Biochemist: What surface does the binder cover on DEKNAAC105281, our target from Saccharomycetales?

Structural biologist: A patch of loops rich in tyrosine, with helices alongside. Structures and outcomes here are all computed rather than measured, with each effect resting on a prediction of the interface.

Biochemist: The target sequence is MEDKQPVRVAFVCLGNICRSPMAQAVFSKVVKDRGHTKVISKIDSFGTAAYHTGETPDYRTVAVCKQHEVPINHRAQKIAPAHFQEFDYIICMDEANLHTLRSRQPRGSKAVVRMFGHWRQDKSFPEVVEDPYYGGVDGFEACYKQCVHFSQEFIKREIEN

The starting minibinder, with 63 residues, is GPSLRDMARHKLLELSAVGDKELSKKIIAKVSPELKEEMKKVVLEEFGKDEEWKNVRKFVLSL

A model of the two together, with the target as the first chain:
């Protein structure tokens, strides 16, 4: 039986301070807890915009991750054409992210570009990870719960099967 | 939580990142009149004549 090829995963939202750093952190913890750190060889996150480049995550993202004992350490960065060849999955949060990513994906890139909710199994979770920036902490908790469910289902479907 | 002005900056960022007229119309359709007015102020005061913001500025000021 041949060894499975390493899988490289990137998470993308607008500013890379709220949703995608949380998704990266949660996904990294789920990968580690389920024993897949060798096959999931690279995990990172990016924004479609550069505005927050160099900033640490939104304090509400950090707070929710801390509350759930999820390590988080990230500086915002913008997705670039080269990243479409450095990652096998480029997983975004909402329809606007998806539209932007598909318009920027270079010809010949084989990266799978999908919303995180593509992996949704429990339909009580919304498929779209809404931008929580405008609301209160409850939106960040909802985002966390989506990230956990979608991470678990990604790993079951793409890695463990 | 973010101020009205912070929310206006973030919404302008959404419009800039999308770069598509039809999606921009959908995004703005959900924005309150108060936030639209703040977006206009921000685009005039902070997002001046720079080329990267030209299209967003034009779109927002036409609202």
């Amino acid at each position: 039986m041949e060894d499975k090829q390493p899988v490289r995963v990137a998470f993308v939202c607008l500013g890379n301070i709220c949703r995608s750093p949380m998704a990266q952190a949660v996904f990294s913890k789920v990968v580690k807890d389920r024993g897949h750190t060798k096959v999931i060889s690279k995990i990172d996150s990016f924004g479609t915009a550069a505005y927050h480049t160099g900033e640490t995550p939104d304090y509400r993202t950090v707070a929710v991750c801390k509350q759930h004992e999820v390590p988080i350490n990230h500086r915002a960065q913008k997705i670039a054409p080269a990243h479409f060849q450095e990652f096998d999955y480029i997983i975004c949060m909402d329809e606007a992210n998806l539209h932007t990513l598909r318009s920027r994906q270079p010809r010949g890139s084989k990266a799978v570009v999908r919303m995180f909710g593509h992996w949704r199994q429990d339909k009580s979770f919304p498929e779209v990870v809404e931008d929580p920036y405008y609301g209160g902490v409850d939106g960040f908790e909802a985002c966390y719960k989506q990230c956990v469910h979608f991470s678990q289902e990604f790993i079951k479907r793409e890695i463990e099967n | 939580g973010p101020s009205l002005r912070d929310m206006a900056r973030h919404k302008l960022l959404e419009l800039s990142a999308v770069g598509d007229k039809e999606l921009s119309k959908k995004i703005i359709a959900k924005v309150s009149p108060e936030l639209k007015e703040e977006m206009k102020k921000v685009v005039l005061e902070e997002f001046g004549k720079d080329e990267e913001w030209k299209n967003v500025r034009k779109f927002v000021l036409s609202l």

How do they meet?

Structural biologist: The binder's first helix lies across target L14, Y51, Y133 and Y134, with binder H10 hydrogen-bonded to target D131. Binder G1 and P2 reach target Y59 and Y133, while binder D20 and L23 rest on target H99.

Biochemist: Suppose the first trial introduces K58E into the binder. What happens to binding?

Structural biologist: Probably little change. Neither side chain, in the fourth helix, keeps contact with the target, which likely explains why the charge reversal is tolerated.

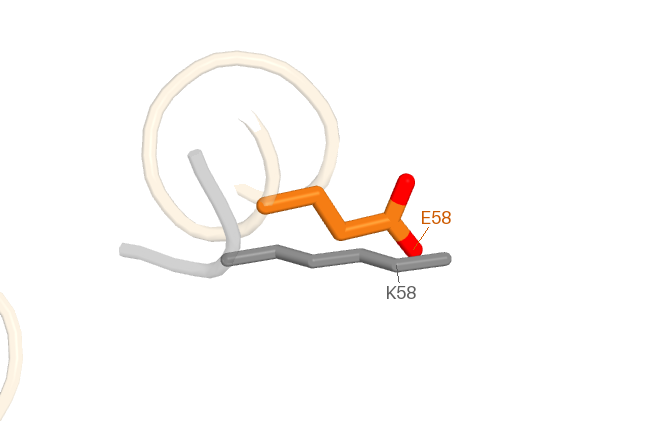
K58E has no target residue close enough to draw; close-ups show old side chains gray, new ones orange and target residues blue. Throughout, dashed lines are the polar contacts of just the one model drawn; a bond that most other predictions lack is treated as absent in the text.

Biochemist: Does P2Y lose or gain affinity relative to the running best, still the starting design?

Structural biologist: It is predicted to lose a great deal. Proline, in the opening loop, packs against target Y133; tyrosine yields no reliable placement. Proline's compact ring and restricted backbone may both matter.

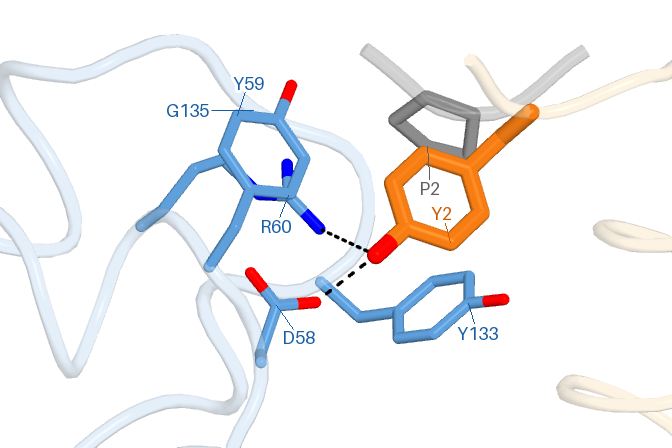
P2Y with target D58, Y59, R60 and Y133.

Biochemist: Up, down or flat: how does L13M affect binding?

Structural biologist: Flat, by prediction. This first-helix leucine touches target L14 and Y51. Methionine keeps both and reaches target A49 and H52, but the broader hydrophobic contact brings no clear benefit.

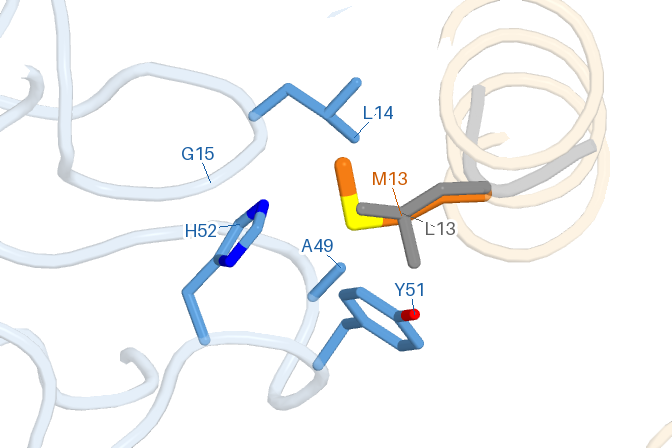
L13M with target L14, A49, Y51 and H52.

Biochemist: Should M7Q be considered a gain-of-binding variant?

Structural biologist: No, the modelled effect is neutral. Glutamine lies against target Y134 from the first helix, as methionine does, so a flexible polar chain seems an adequate substitute.

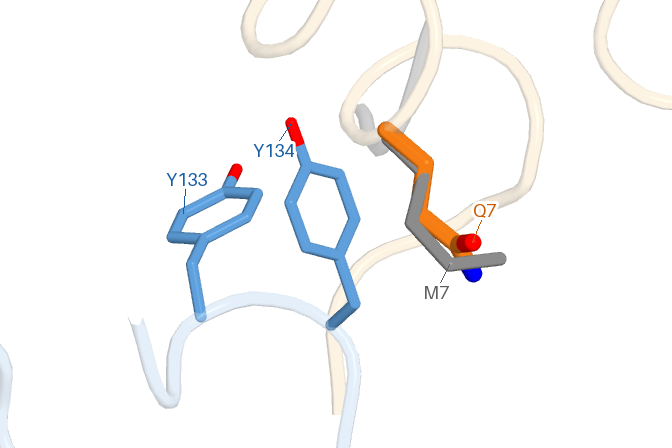
M7Q with target Y133 and Y134.

Biochemist: Does E14V weaken or strengthen the association?

Structural biologist: It weakens it sharply in the prediction. The first-helix glutamate packs on target L14 and Y134 and hydrogen-bonds to the latter, despite the like charge of target D131 nearby. With valine, the binder's position becomes uncertain. A short, branched, nonpolar chain may lack the necessary reach and polarity.

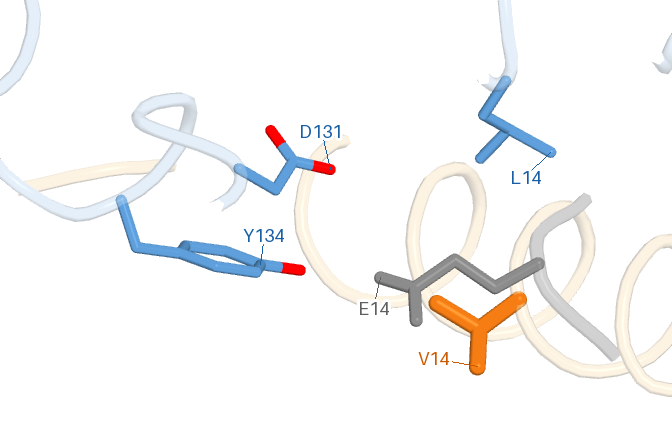
E14V with target L14, D131 and Y134.

Biochemist: Suppose we introduce M7I. What follows?

Structural biologist: Binding would probably weaken. Methionine's contact with target Y134 gives way to an unreliable model. Since glutamine is tolerated, I suspect isoleucine's branching near the backbone.

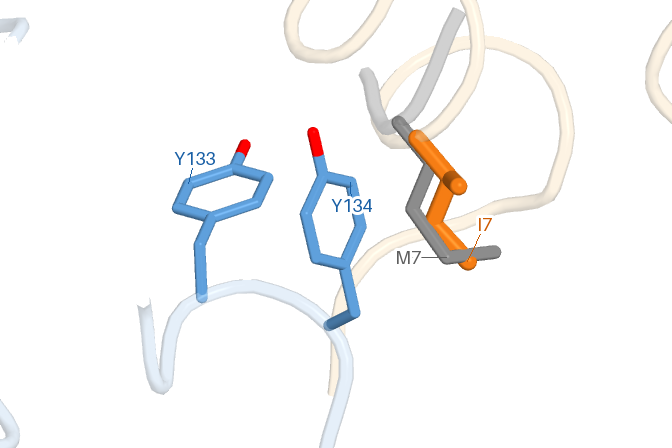
M7I with target Y133 and Y134.

Biochemist: Is affinity lost or gained with E14G?

Structural biologist: Lost, according to the prediction, and again no dependable pose emerges. Glycine removes the side chain that meets target L14 and Y134, and may also loosen the helix.

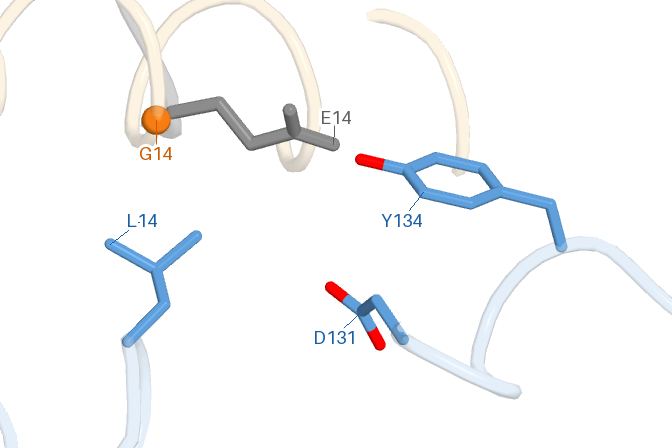
E14G with target L14, D131 and Y134.

Biochemist: Up, down or flat for R9S?

Structural biologist: Predicted binding goes down. The first-helix arginine only grazes target Y51, and serine makes no lasting contact. Binder G1 also loses its backbone hydrogen bond to target Y59, so the effect may be indirect.

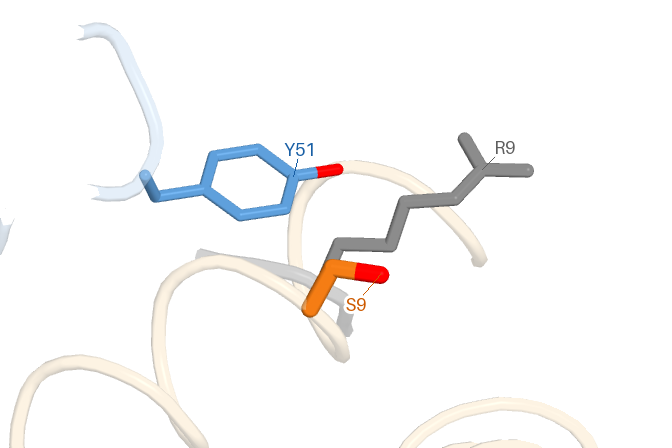
R9S with target Y51.

Biochemist: Does P2Q count as a gain of binding?

Structural biologist: No, a large loss is expected. Proline's fit against target Y133 is replaced by no trustworthy arrangement. Glutamine fares poorly like tyrosine, suggesting that aromatic bulk is not the whole problem.

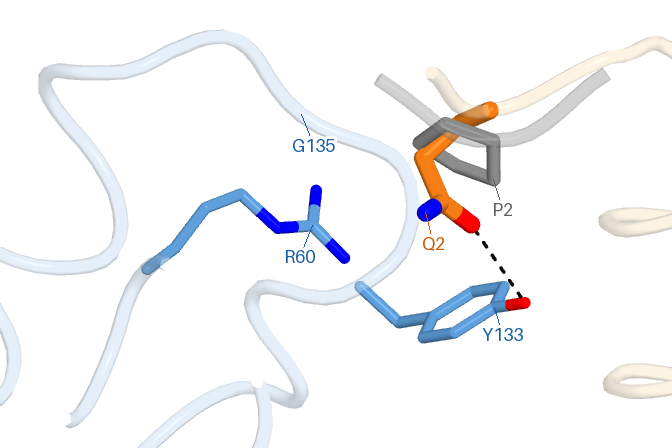
P2Q with target R60, Y133 and G135.

Biochemist: Does L13E weaken or strengthen the association?

Structural biologist: It strengthens it greatly in the model, and becomes the running best. Glutamate keeps leucine's contact with target Y51 but leaves target L14. Binder H10 gains a hydrogen bond to target Y51. Binder E14 lets go of target Y134 and trades the nearby negative charge of target D131 for that of D94. The helix may settle more favorably, though these contacts don't fully explain the gain.

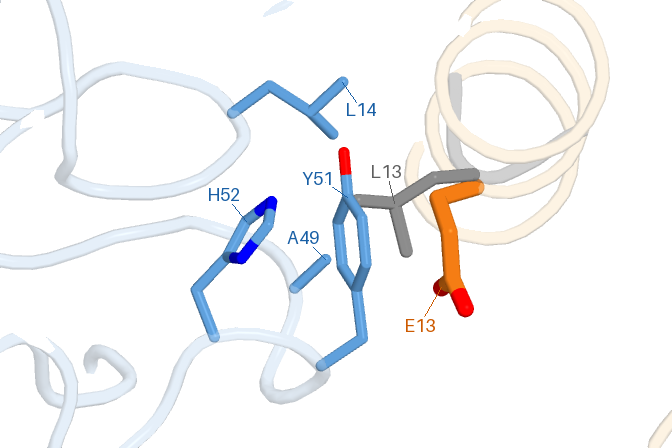
L13E with target L14, A49, Y51 and H52.

Biochemist: Suppose S16L is added on top of L13E. What happens?

Structural biologist: Binding would likely improve, so this substitution is carried forward too. Neither residue steadily touches the target, so contacts offer no explanation. Leucine favors helices more than serine does and might stabilize the first helix.

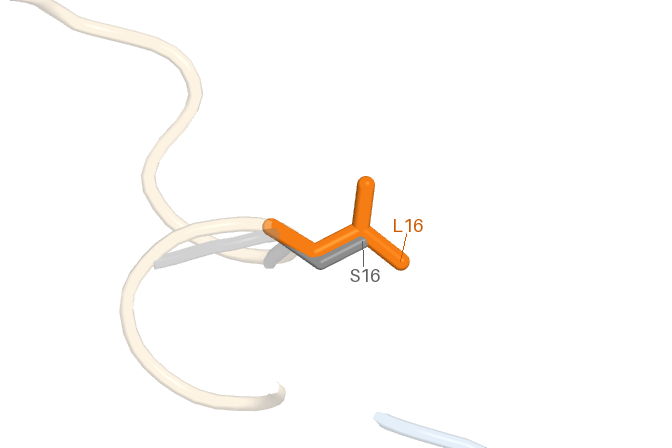
S16L, with no target residue close enough to draw.

Biochemist: Against the running best, now L13E+S16L, does D6I lose or gain affinity?

Structural biologist: It loses heavily in the prediction. Aspartate, early in the first helix, just brushes target Y133, yet isoleucine leaves the binding mode unresolved. A negative charge may help stabilize that end of the helix.

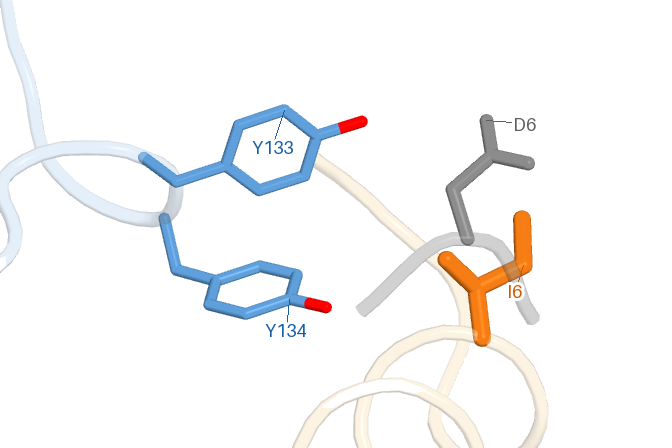
D6I with target Y133 and Y134.

Biochemist: And D6W: up, down or flat?

Structural biologist: Far down, as computed. Tryptophan offers a large ring where aspartate skims target Y133, but no convincing complex results. Both replacements suggest that this position prefers something small and polar.

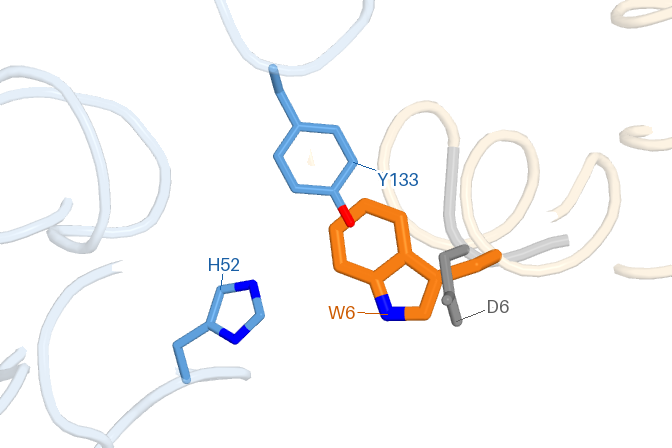
D6W with target H52 and Y133.

Biochemist: Is P2Y a gain-of-binding variant on this newer background?

Structural biologist: No, it brings a large predicted loss. This time tyrosine has a defined position, keeping proline's contact with target Y133, packing on target R60 and hydrogen-bonding to target D58. However, binder G1 loses its bond to target Y59, and binder E14 sits near target D131 again. The new contacts apparently cannot make up for losing proline.

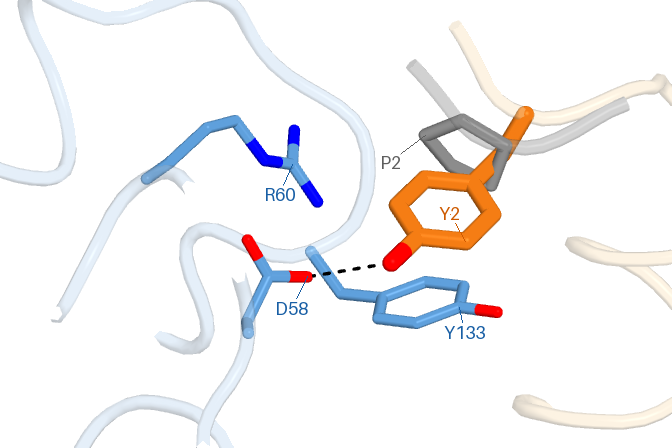
P2Y with target D58, R60 and Y133.

Biochemist: Does M7K weaken or strengthen the association?

Structural biologist: Neither, in the model. Lysine packs on target Y134 like methionine and hydrogen-bonds to its backbone, while binder K11 gains a bond to the same residue. The result fits a preference for long, flexible chains, but the running best stands.

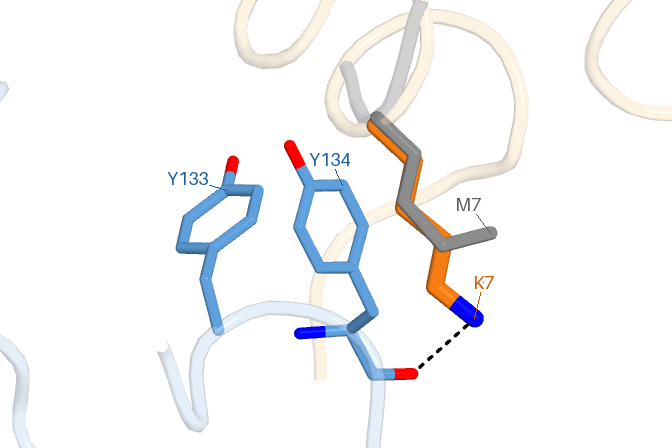
M7K with target Y133 and Y134.

Biochemist: Suppose E14Q is introduced. What would binding do?

Structural biologist: Probably much the same. Glutamine preserves the packing on target L14 and removes the like-charge pairing with target D94. Taken with valine and glycine on the earlier background, this suggests that a long polar chain matters more than charge.

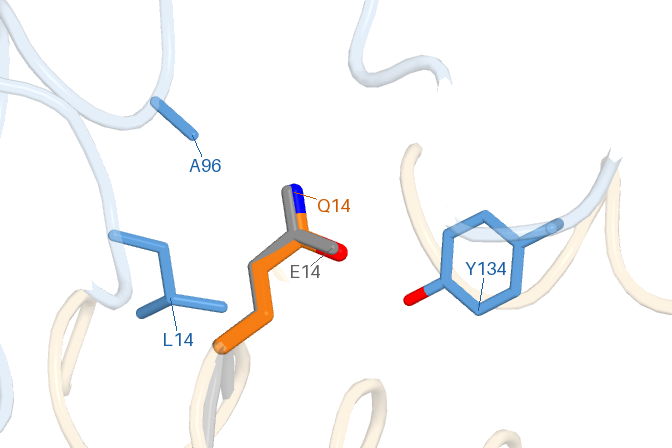
E14Q with target L14, A96 and Y134.

Biochemist: Does P2F lose or gain affinity?

Structural biologist: The predicted loss is large. Where proline sits against target Y133, phenylalanine gives no reliable pose. Polar and nonpolar replacements alike fare badly, pointing to proline's shape or rigidity.

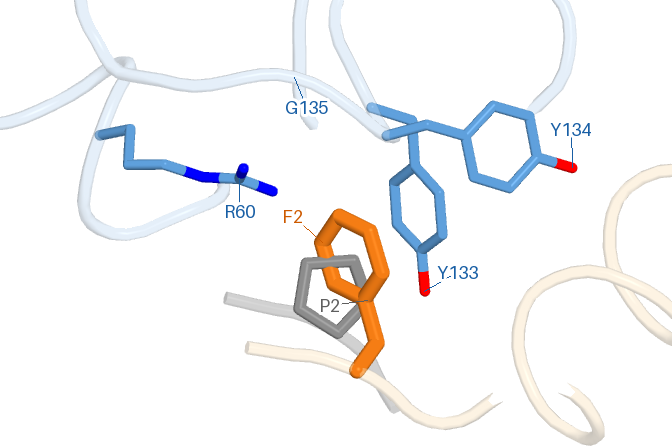
P2F with target R60, Y133 and Y134.

Biochemist: Up, down or flat with A17Q?

Structural biologist: The prediction is flat. This first-helix alanine hydrogen-bonds through the backbone to target T100. Glutamine retains that bond, packs on target L14, T48 and A49, and hydrogen-bonds to target R104. Confining a flexible polar chain may cost about what those contacts return.

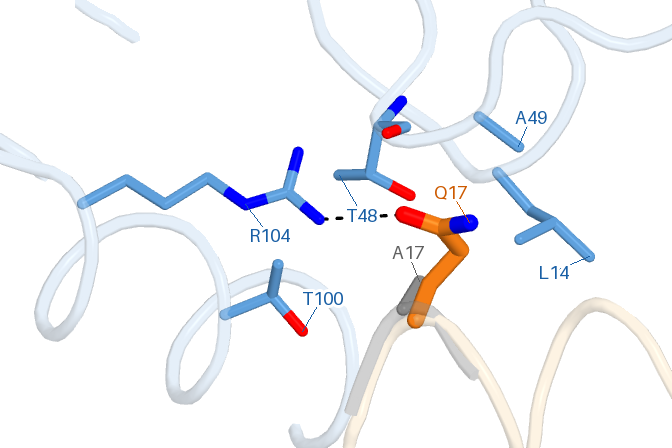
A17Q with target L14, T48, A49, T100 and R104.

Biochemist: Should A17H be considered a gain of binding?

Structural biologist: No, it is expected to lose binding. Histidine keeps alanine's bond to target T100, makes the same additions as glutamine and bonds to the backbone of target T48. Binder K30 forms a salt bridge with target E130, while binder E14 approaches target D131. The contacts don't readily explain the loss; perhaps a rigid ring fits less easily than alanine or glutamine.

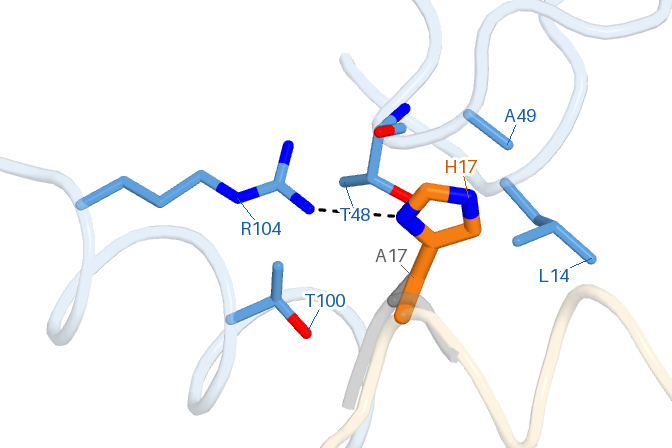
A17H with target L14, T48, A49, T100 and R104.

Biochemist: Which design is best overall?

Structural biologist: L13E+S16L, with a confidently modelled interface and far better predicted binding than the start. Its sequence is GPSLRDMARHKLEELLAVGDKELSKKIIAKVSPELKEEMKKVVLEEFGKDEEWKNVRKFVLSL

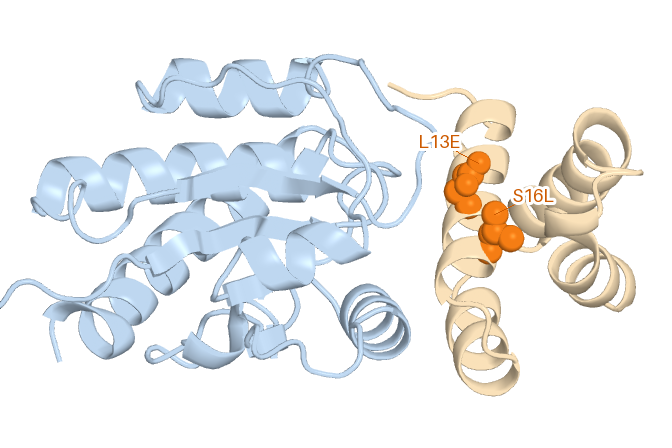
The final complex, with the target pale blue, the binder pale orange and the L13E and S16L side chains as orange spheres.

Biochemist: What does this target want from a binder?

Structural biologist: The predictions favor a helix laid across target L14, Y133 and Y134. Binder H10 touches all three and bonds to target D131, while binder K11 holds target Y134. Binder V18, D20 and L23 cover target A96 and H99. None of those five binder positions is varied here, so their preferences remain open.

Among the binder positions tried, the predictions favor proline at 2, aspartate at 6, a long unbranched chain at 7 and arginine over serine at 9. They also favor glutamate at 13 beside target Y51, glutamate or glutamine at 14 against target L14, leucine at 16, and alanine or glutamine at 17. They argue against replacing the proline, putting bulky hydrophobic residues at 6, branching at 7, shortening 14 or placing histidine at 17. Extra contacts alone are a poor guide to predicted affinity on this surface.